# Side-chain replacements in a nanobody modelled against a Sphingomonas response regulatory domain

The starting design was a 118-residue nanobody seated against helical and loop surfaces of a Sphingomonas response regulatory domain-containing protein. All structures and outcomes described here were computed rather than measured.

Target sequence: MVLIVEDQPLHAKLFRDTLNASGFRSVTSATGLEGGLMAARIRPDLILIDVILPDMDGRTLIATLSSDQGADTVPIMAISARQDREMEESCLAAGASSFTAKPVVLAALVREARRLVGVTA

Starting design: EVQLVESGGGLVQPGGSLRLSCAASGYSFTFDVMGWYRQAPGKGREFVAAIYSLGETIYADSVKGRFTISRDNSKNTVYLQMNSLRAEDTAVYYCAAEDSYTSGGQYWGQGTQVTVSS

Co-folded model of the target and the binder:
């Protein structure tokens, strides 16, 4: 199960439909608050977070979701229109497992999602 | 000011075809995603089709095989070729575009009426 936190409806649908066509199950949330609540409820295997959200900085959500949950942590892919070194470093420091710049190459999105959830072959 | 203007709507008989266009003005960059929604009388707005700047497309199941979305990135224009039209396709069709640079960077057109009737 993949949770996609993305406020732009067409982007969210594009990401969701691409991942579903590649064998994932995915759901979307349009705000950071909704995304945080959904993550607690559905316990996803992977979370995609757009840094630019209408209600909070996505890095704040990353930090909240990456806080210690015992032995298991859910990988988080940060997605940002900013691709400079400072943005990438801040996302990773907040607890993201990877950083992906927009516009997203959809084949690369699928490959990275598979890597983060540990799917081999 | 970014404006999306739809055209190509009209009255058509069942089984007929229409080609919708949507041109953007006031925006200097290529939109990441452009697409179409529709709203029939008394119903909610529903997704029809979208096309990514890199060419990937998605369609609602109800239009797959009948509608084809395309775009011209140099003109910030998206097209919807609608074939084999049915009465159920009657709706106001709205163009939408999204960028990656601002929160809530989604833009809408005013809509164009498509009516499929005998």
């Amino acid at each position: 199960m993949v949770l996609i936190v993305e406020d732009q409806p067409l982007h969210a649908k594009l990401f969701r439909d691409t991942l579903n066509a590649s064998g994932f199950r995915s759901v979307t949330s349009a705000t950071g608050l909704e995304g945080g609540l959904m993550a607690a409820r559905i316990r996803p295997d992977l979370i995609l977070i757009d840094v630019i959200l209408p209600d909070m900085d996505g890095r704040t959500l990353i930090a909240t979701l990456s806080s210690d949950q015992g032995a298991d942590t859910v990988p988080i892919m940060a997605i940002s229109a900013r691709q400079d070194r400072e943005m990438e470093e801040s996302c990773l420091a907040a607890g993201a497992s990877s950083f992906t710049a927009k516009p997203v190459v959809l084949a690369a999105l699928v490959r990275e999602a598979r890597r983060l959830v540990g799917v081999t072959a | 000011e970014v404006q999306l203007v739809e055209s190509g709507g009209g009255l058509v008989q069942p089984g007929g075809s229409l080609r919708l266009s949507c041109a953007a003005s006031g925006y200097s960059f290529t939109f990441d995603v452009m697409g179409w929604y529709r709203q029939a009388p008394g119903k909610g707005r529903e997704f029809v089709a979208a096309i990514y700047s890199l060419g990937e497309t998605i369609y609602a199941d109800s239009v797959k095989g009948r509608f084809t979305i395309s775009r011209d990135n140099s003109k910030n224009t998206v097209y919807l070729q609608m074939n084999s039209l049915r009465a159920e396709d009657t709706a106001v069709y709205y163009c939408a575009a999204e960028d990656s640079y601002t929160s809530g960077g989604q833009y809408w057109g005013q809509g164009t009426q498509v009516t499929v009737s005998s």

Numbering is sequential along each chain and follows no antibody scheme. Residues belong to the binder unless marked as the target's.

Target Leu10 lay among Val33 of CDR1, framework residues Tyr37 and Phe47, and Glu98 of CDR3. Asp32 and Glu98 hydrogen-bonded to target His11, and Glu98 also bonded to the backbone of target Leu10 and His11. In CDR2, Tyr52, Leu54, Glu56 and Ile58 covered a largely nonpolar patch comprising target Leu14 and Pro103 to Leu106. The CDR3 backbone hydrogen-bonded to target Asp7 and Gln8.

Each trial was built on and compared with the best design so far, called the reference.

## Trial 1: I58V/S100L/G105P

The I58V/S100L/G105P variant looked like a worse binder than the starting design in the prediction and was dropped. Ile58 had contacted target Lys13 and Leu14, and Ser100 target Lys102, but the variant could not be placed reliably. Proline restricts the backbone and lacks an amide hydrogen, so it may have disturbed the bond from Gly105 to target Gln8.

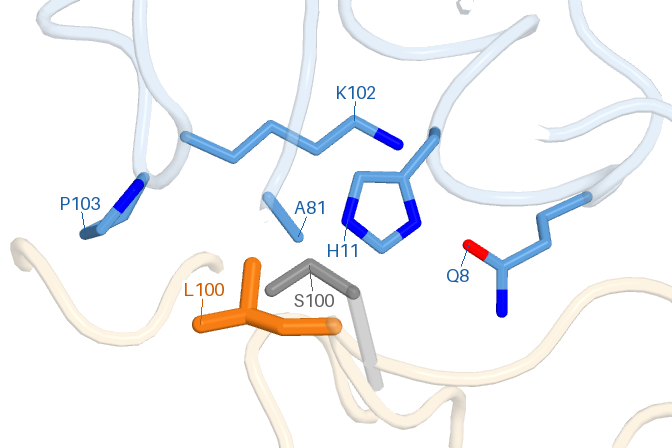
S100L near target Ala81, Lys102 and Pro103, with the old side chain gray, the new one orange and target residues blue. Only one of the repeated predictions is pictured each time, with dashes for its possible hydrogen bonds; only those that persist from model to model count as bonds in the text.

## Trial 2: E56G/T102R

If tested, E56G/T102R was expected to come out about level with the reference, which was retained. Gly56 gave up most of the contact with target Leu106, while Arg102, like threonine, only grazed target Gln8 and Ile52. New packing on target Ala81 and Pro54 may have offset the lost bond between Asp32 and target His11.

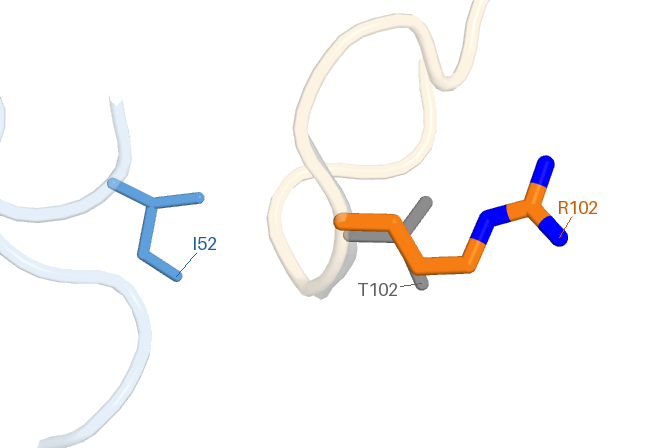
T102R beside target Ile52.

## Trial 3: Y52N/I58V/Q106S

Introducing Y52N/I58V/Q106S increased predicted affinity, and this variant became the reference. Asn52 surrendered tyrosine's broad packing and its bond to the backbone of target Val104, and Ser106 drew back from target Pro9. Val58 kept target Leu14 and exchanged target Lys13 for Asp17. Meanwhile, Asp32 reached target Pro103, Ala50 met target Leu14, and Glu56 bonded to the backbone of target Leu106, although Gly104 lost its bond to target Asp7. The smaller side chains may together have let CDR2 settle closer.

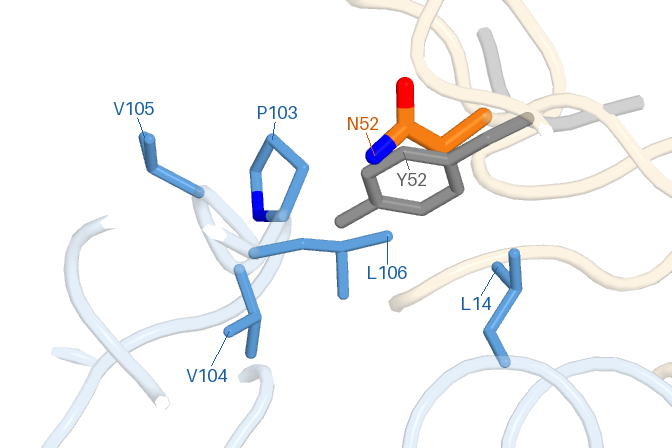
Y52N with target Leu14 and Pro103 to Leu106.

## Trial 4: F31L/T102R

Computationally, the binder carrying F31L/T102R bound comparably to the reference and was not adopted. Neither residue at position 31 held a lasting contact, and position 102 still only brushed target Ile52. Asn52 gained a bond to the backbone of target Val104 without evident benefit.

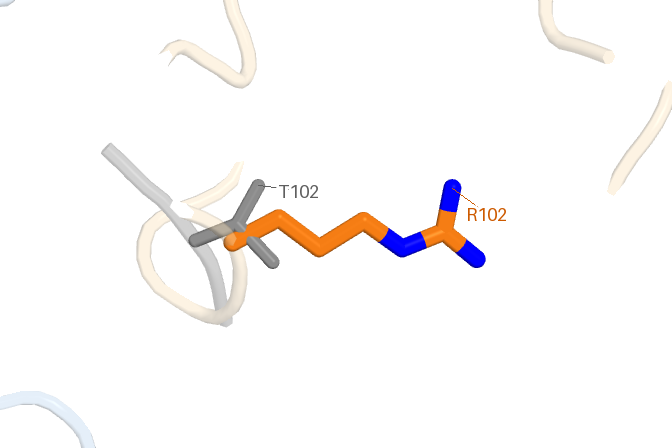
T102R, with no target residue near enough to be drawn.

## Trial 5: E56G/S100L/T102R

Under E56G/S100L/T102R, the interface was predicted to become stronger, and all three replacements were carried forward. Whereas serine had met only target Lys102, the larger Leu100 also reached target Ala81 and Pro103. The Arg102 backbone bonded to target Gln8. Gly56 lost glutamate's bonds to the backbone of target Leu106 and Ala107, but Asn52 engaged target Leu14 and Val104, and Leu54 reached target Pro103. Each replacement had appeared earlier in a variant that brought no gain, suggesting that context mattered.

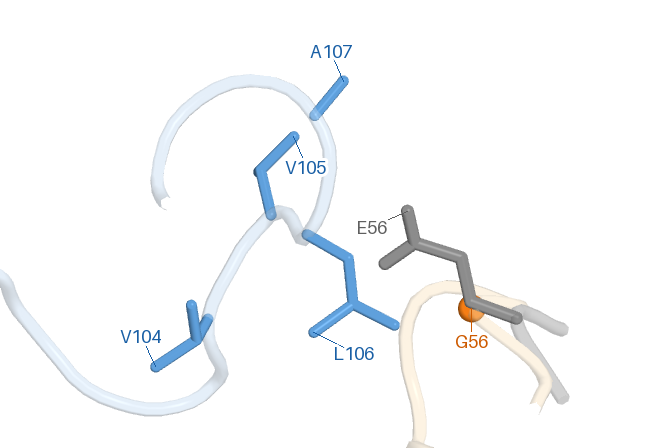
E56G alongside target Val104 to Ala107.

## Trial 6: N52V/T57F

Per the model, N52V/T57F probably impaired recognition severely, so the reference stood. No dependable binding geometry emerged. Valine cannot reproduce an asparagine side-chain bond to the backbone of target Val104, and phenylalanine added bulk where Thr57 had skimmed target Leu106. Either could have been responsible.

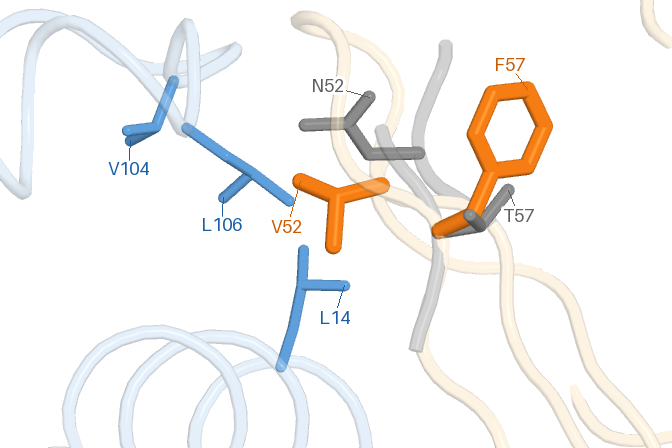
N52V/T57F laid onto the reference pose, near target Leu14, Val104 and Leu106.

## Trial 7: A50L/L100E

The modelled A50L/L100E variant looked like a better binder than the reference and replaced it. Alanine had scarcely reached the target helix, whereas Leu50 rested against target Leu10, Lys13 and Leu14, plausibly filling a nonpolar gap. Glu100 lost target Pro103 but kept target Ala81 and Lys102, whose positive charge may suit a carboxylate. Ser106 gained contact with target Leu10 as Phe47 lost it. The two replacements were not tried separately.

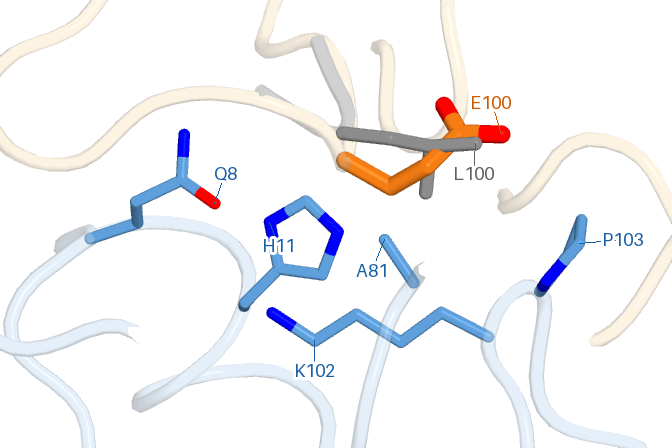
L100E near target Ala81, Lys102 and Pro103.

## Trial 8: G56A/V58I/G105S

In a test, G56A/V58I/G105S would be expected to fall behind the reference, and it was set aside. Ala56 added packing on target Leu106, Ile58 added target Lys13, and position 105 stayed marginal. However, Leu50 lost target Leu14 and Ser106 lost target Leu10, so extra bulk at the rim may have loosened the central fit.

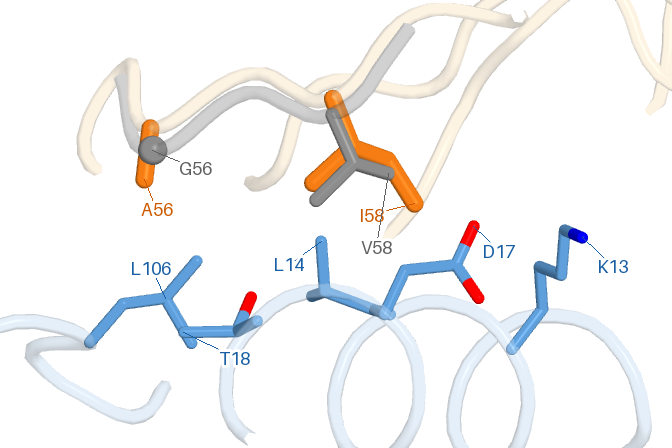
V58I and G56A with target Lys13, Leu14, Asp17 and Leu106.

## Trial 9: L50N/E100W/S106G

Introducing L50N/E100W/S106G sharply decreased predicted affinity, and the variant was discarded. Its placement was uncertain. Possible causes were a polar amide facing target Leu10 and Leu14, a bulky indole beside target Lys102, and removal of the serine that had contacted target Leu10.

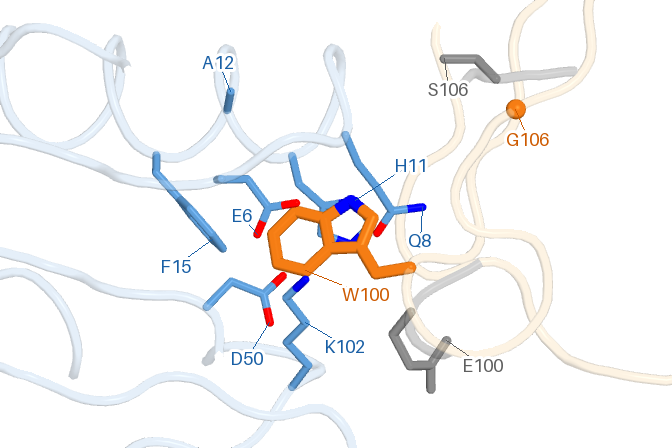
E100W and S106G laid onto the reference pose, with target residues including Gln8, His11 and Lys102.

## Trial 10: V58L/G105A/S106N

Computationally, the binder carrying V58L/G105A/S106N bound less favorably than the reference, which was kept. Leu58 added contact with target Lys13, Ala105 only grazed target Gln8, and Asn106 lost serine's packing on target Leu10. A new bond from Ser103 to target Asp7 apparently did not compensate. As in trial 8, positions 58 and 105 grew together, so their effects could not be separated.

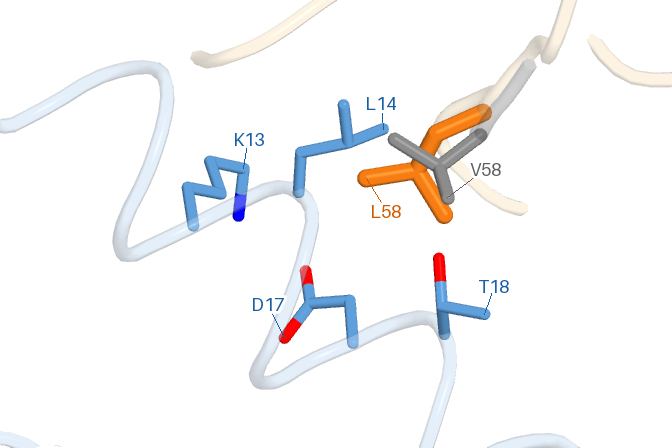
V58L beside target Lys13, Leu14, Asp17 and Thr18.

## Trial 11: N52D/S106I

Under N52D/S106I, the modelled interface became weaker, and neither replacement was kept. Asp52 stayed against target Leu14 but lost the bond to the backbone of target Val104, perhaps because aspartate lacks asparagine's hydrogen-bond donor. Ile106 contacted target Pro9 as well as Leu10, while Ala96 lost its contact with target Leu10.

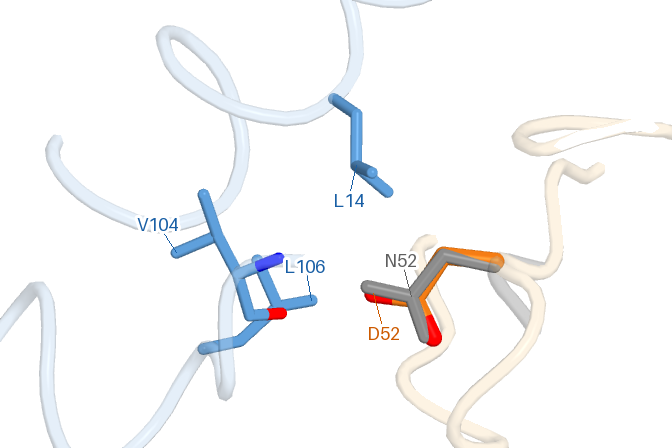
N52D with target Leu14, Val104 and Leu106.

## Trial 12: L54M/E98F/E100D

According to the model, L54M/E98F/E100D probably impaired recognition greatly, leaving the reference unchanged. No reliable complex was obtained. Phenylalanine could not supply the hydrogen bonds from Glu98 to target Leu10 and His11, a likely cost. Altering Leu54 against target Pro103 and Val105, or shortening Glu100, may also have contributed.

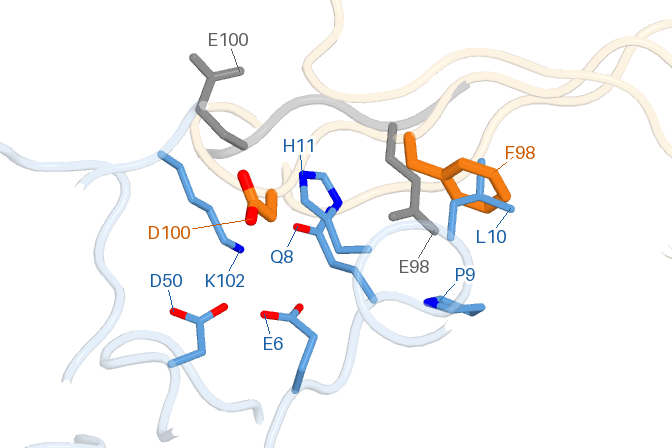
E98F and E100D laid onto the reference pose, near target Gln8 to His11 and Lys102.

## Trial 13: V33M/L50V/E100T

The V33M/L50V/E100T variant looked like a far worse binder than the reference in the prediction and was rejected. Met33 extended to target Leu14, Val50 lost target Lys13, and Thr100 kept glutamate's contacts without its charge. Ala96 and Ser106 left target Leu10, and Arg102 lost its bond to target Gln8. Redistributed bulk around the helix may have displaced CDR3.

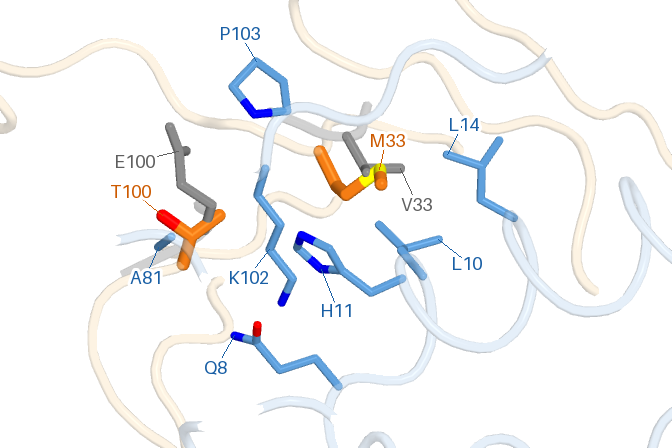
E100T and V33M with target Leu10, His11, Leu14, Ala81 and Lys102.

## Trial 14: V33R/T57D/D99Y

If tested, V33R/T57D/D99Y was expected to finish far behind the reference, and it was not retained. The variant had no trustworthy pose. Arginine may have forced a long, charged side chain into valine's place against target Leu10 and His11. Asp57 also introduced charge near target Leu106, and Tyr99 may have disturbed the backbone bond to target Gln8.

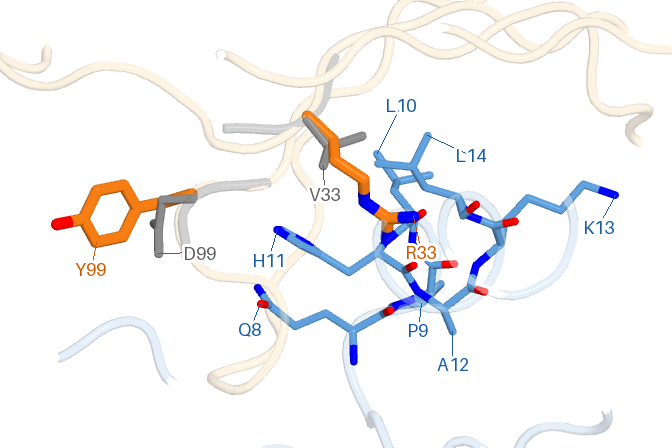
V33R and D99Y laid onto the reference pose, beside target Gln8 to Leu14.

## Trial 15: A96G/Y101D

Introducing A96G/Y101D left predicted affinity essentially unchanged, and the reference remained. Gly96 lost most of alanine's contact with target Leu10, and Asp101 most of tyrosine's with target Ala81. In possible compensation, Trp108 met target Leu10 and Ser103 bonded to target Asp7.

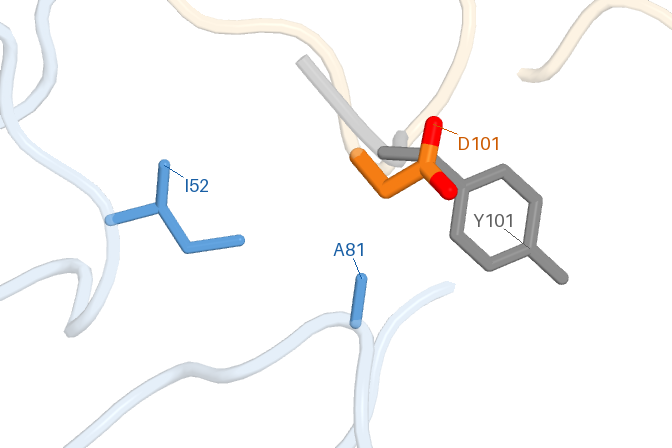
Y101D near target Ile52 and Ala81.

## Trial 16: V33H/Y101L/G104H

Computationally, the binder carrying V33H/Y101L/G104H bound much less favorably than the reference and was dropped. Its contacts could not be established. Histidine may have crowded the Val33 site against target Leu10 and His11, or strained the backbone where Gly104 had bonded to target Asp7. The effect of Leu101 near target Ala81 was unresolved.

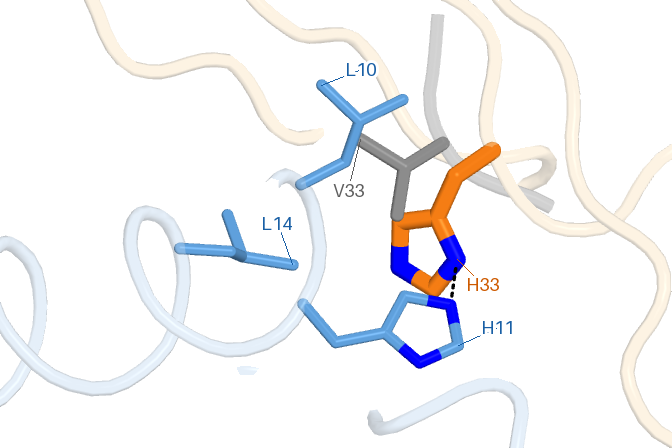
V33H with target Leu10, His11 and Leu14.

## The A50L/Y52N/E56G/I58V/S100E/T102R/Q106S design

The best design overall came from trial 7. It was predicted to bind far better than the starting design, with a confidently modelled interface.

Final sequence: EVQLVESGGGLVQPGGSLRLSCAASGYSFTFDVMGWYRQAPGKGREFVALINSLGGTVYADSVKGRFTISRDNSKNTVYLQMNSLRAEDTAVYYCAAEDEYRSGGSYWGQGTQVTVSS

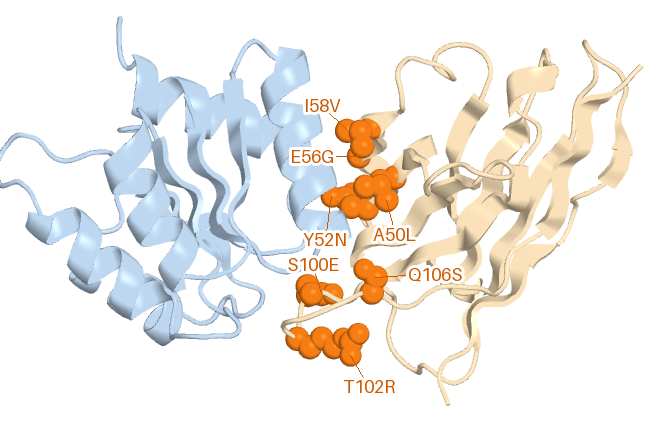
The final complex, with the target pale blue, the binder pale orange and side chains differing from the start as orange spheres.

The predictions favored close nonpolar packing around target Leu10 and Leu14, supplied by compact Val33, Tyr37, Leu50 and Val58, with Leu54 covering target Pro103 and Val105. The favored polar contacts came from Asp32 and Glu98 at target His11, an amide at position 52 facing the backbone of target Val104, and the CDR3 backbone along target Asp7 and Gln8. Leucine and glutamate at position 100, beside target Ala81 and Lys102, each featured in improved designs. Positions 31, 96 and 101 tolerated some change.

The predictions disfavored variants that enlarged Val33, Val58, Gly104 or Gly105, shortened Leu50, or removed the hydrogen-bonding groups of Asn52 or Glu98. Because every trial combined replacements, these preferences remain inferences about the individual positions.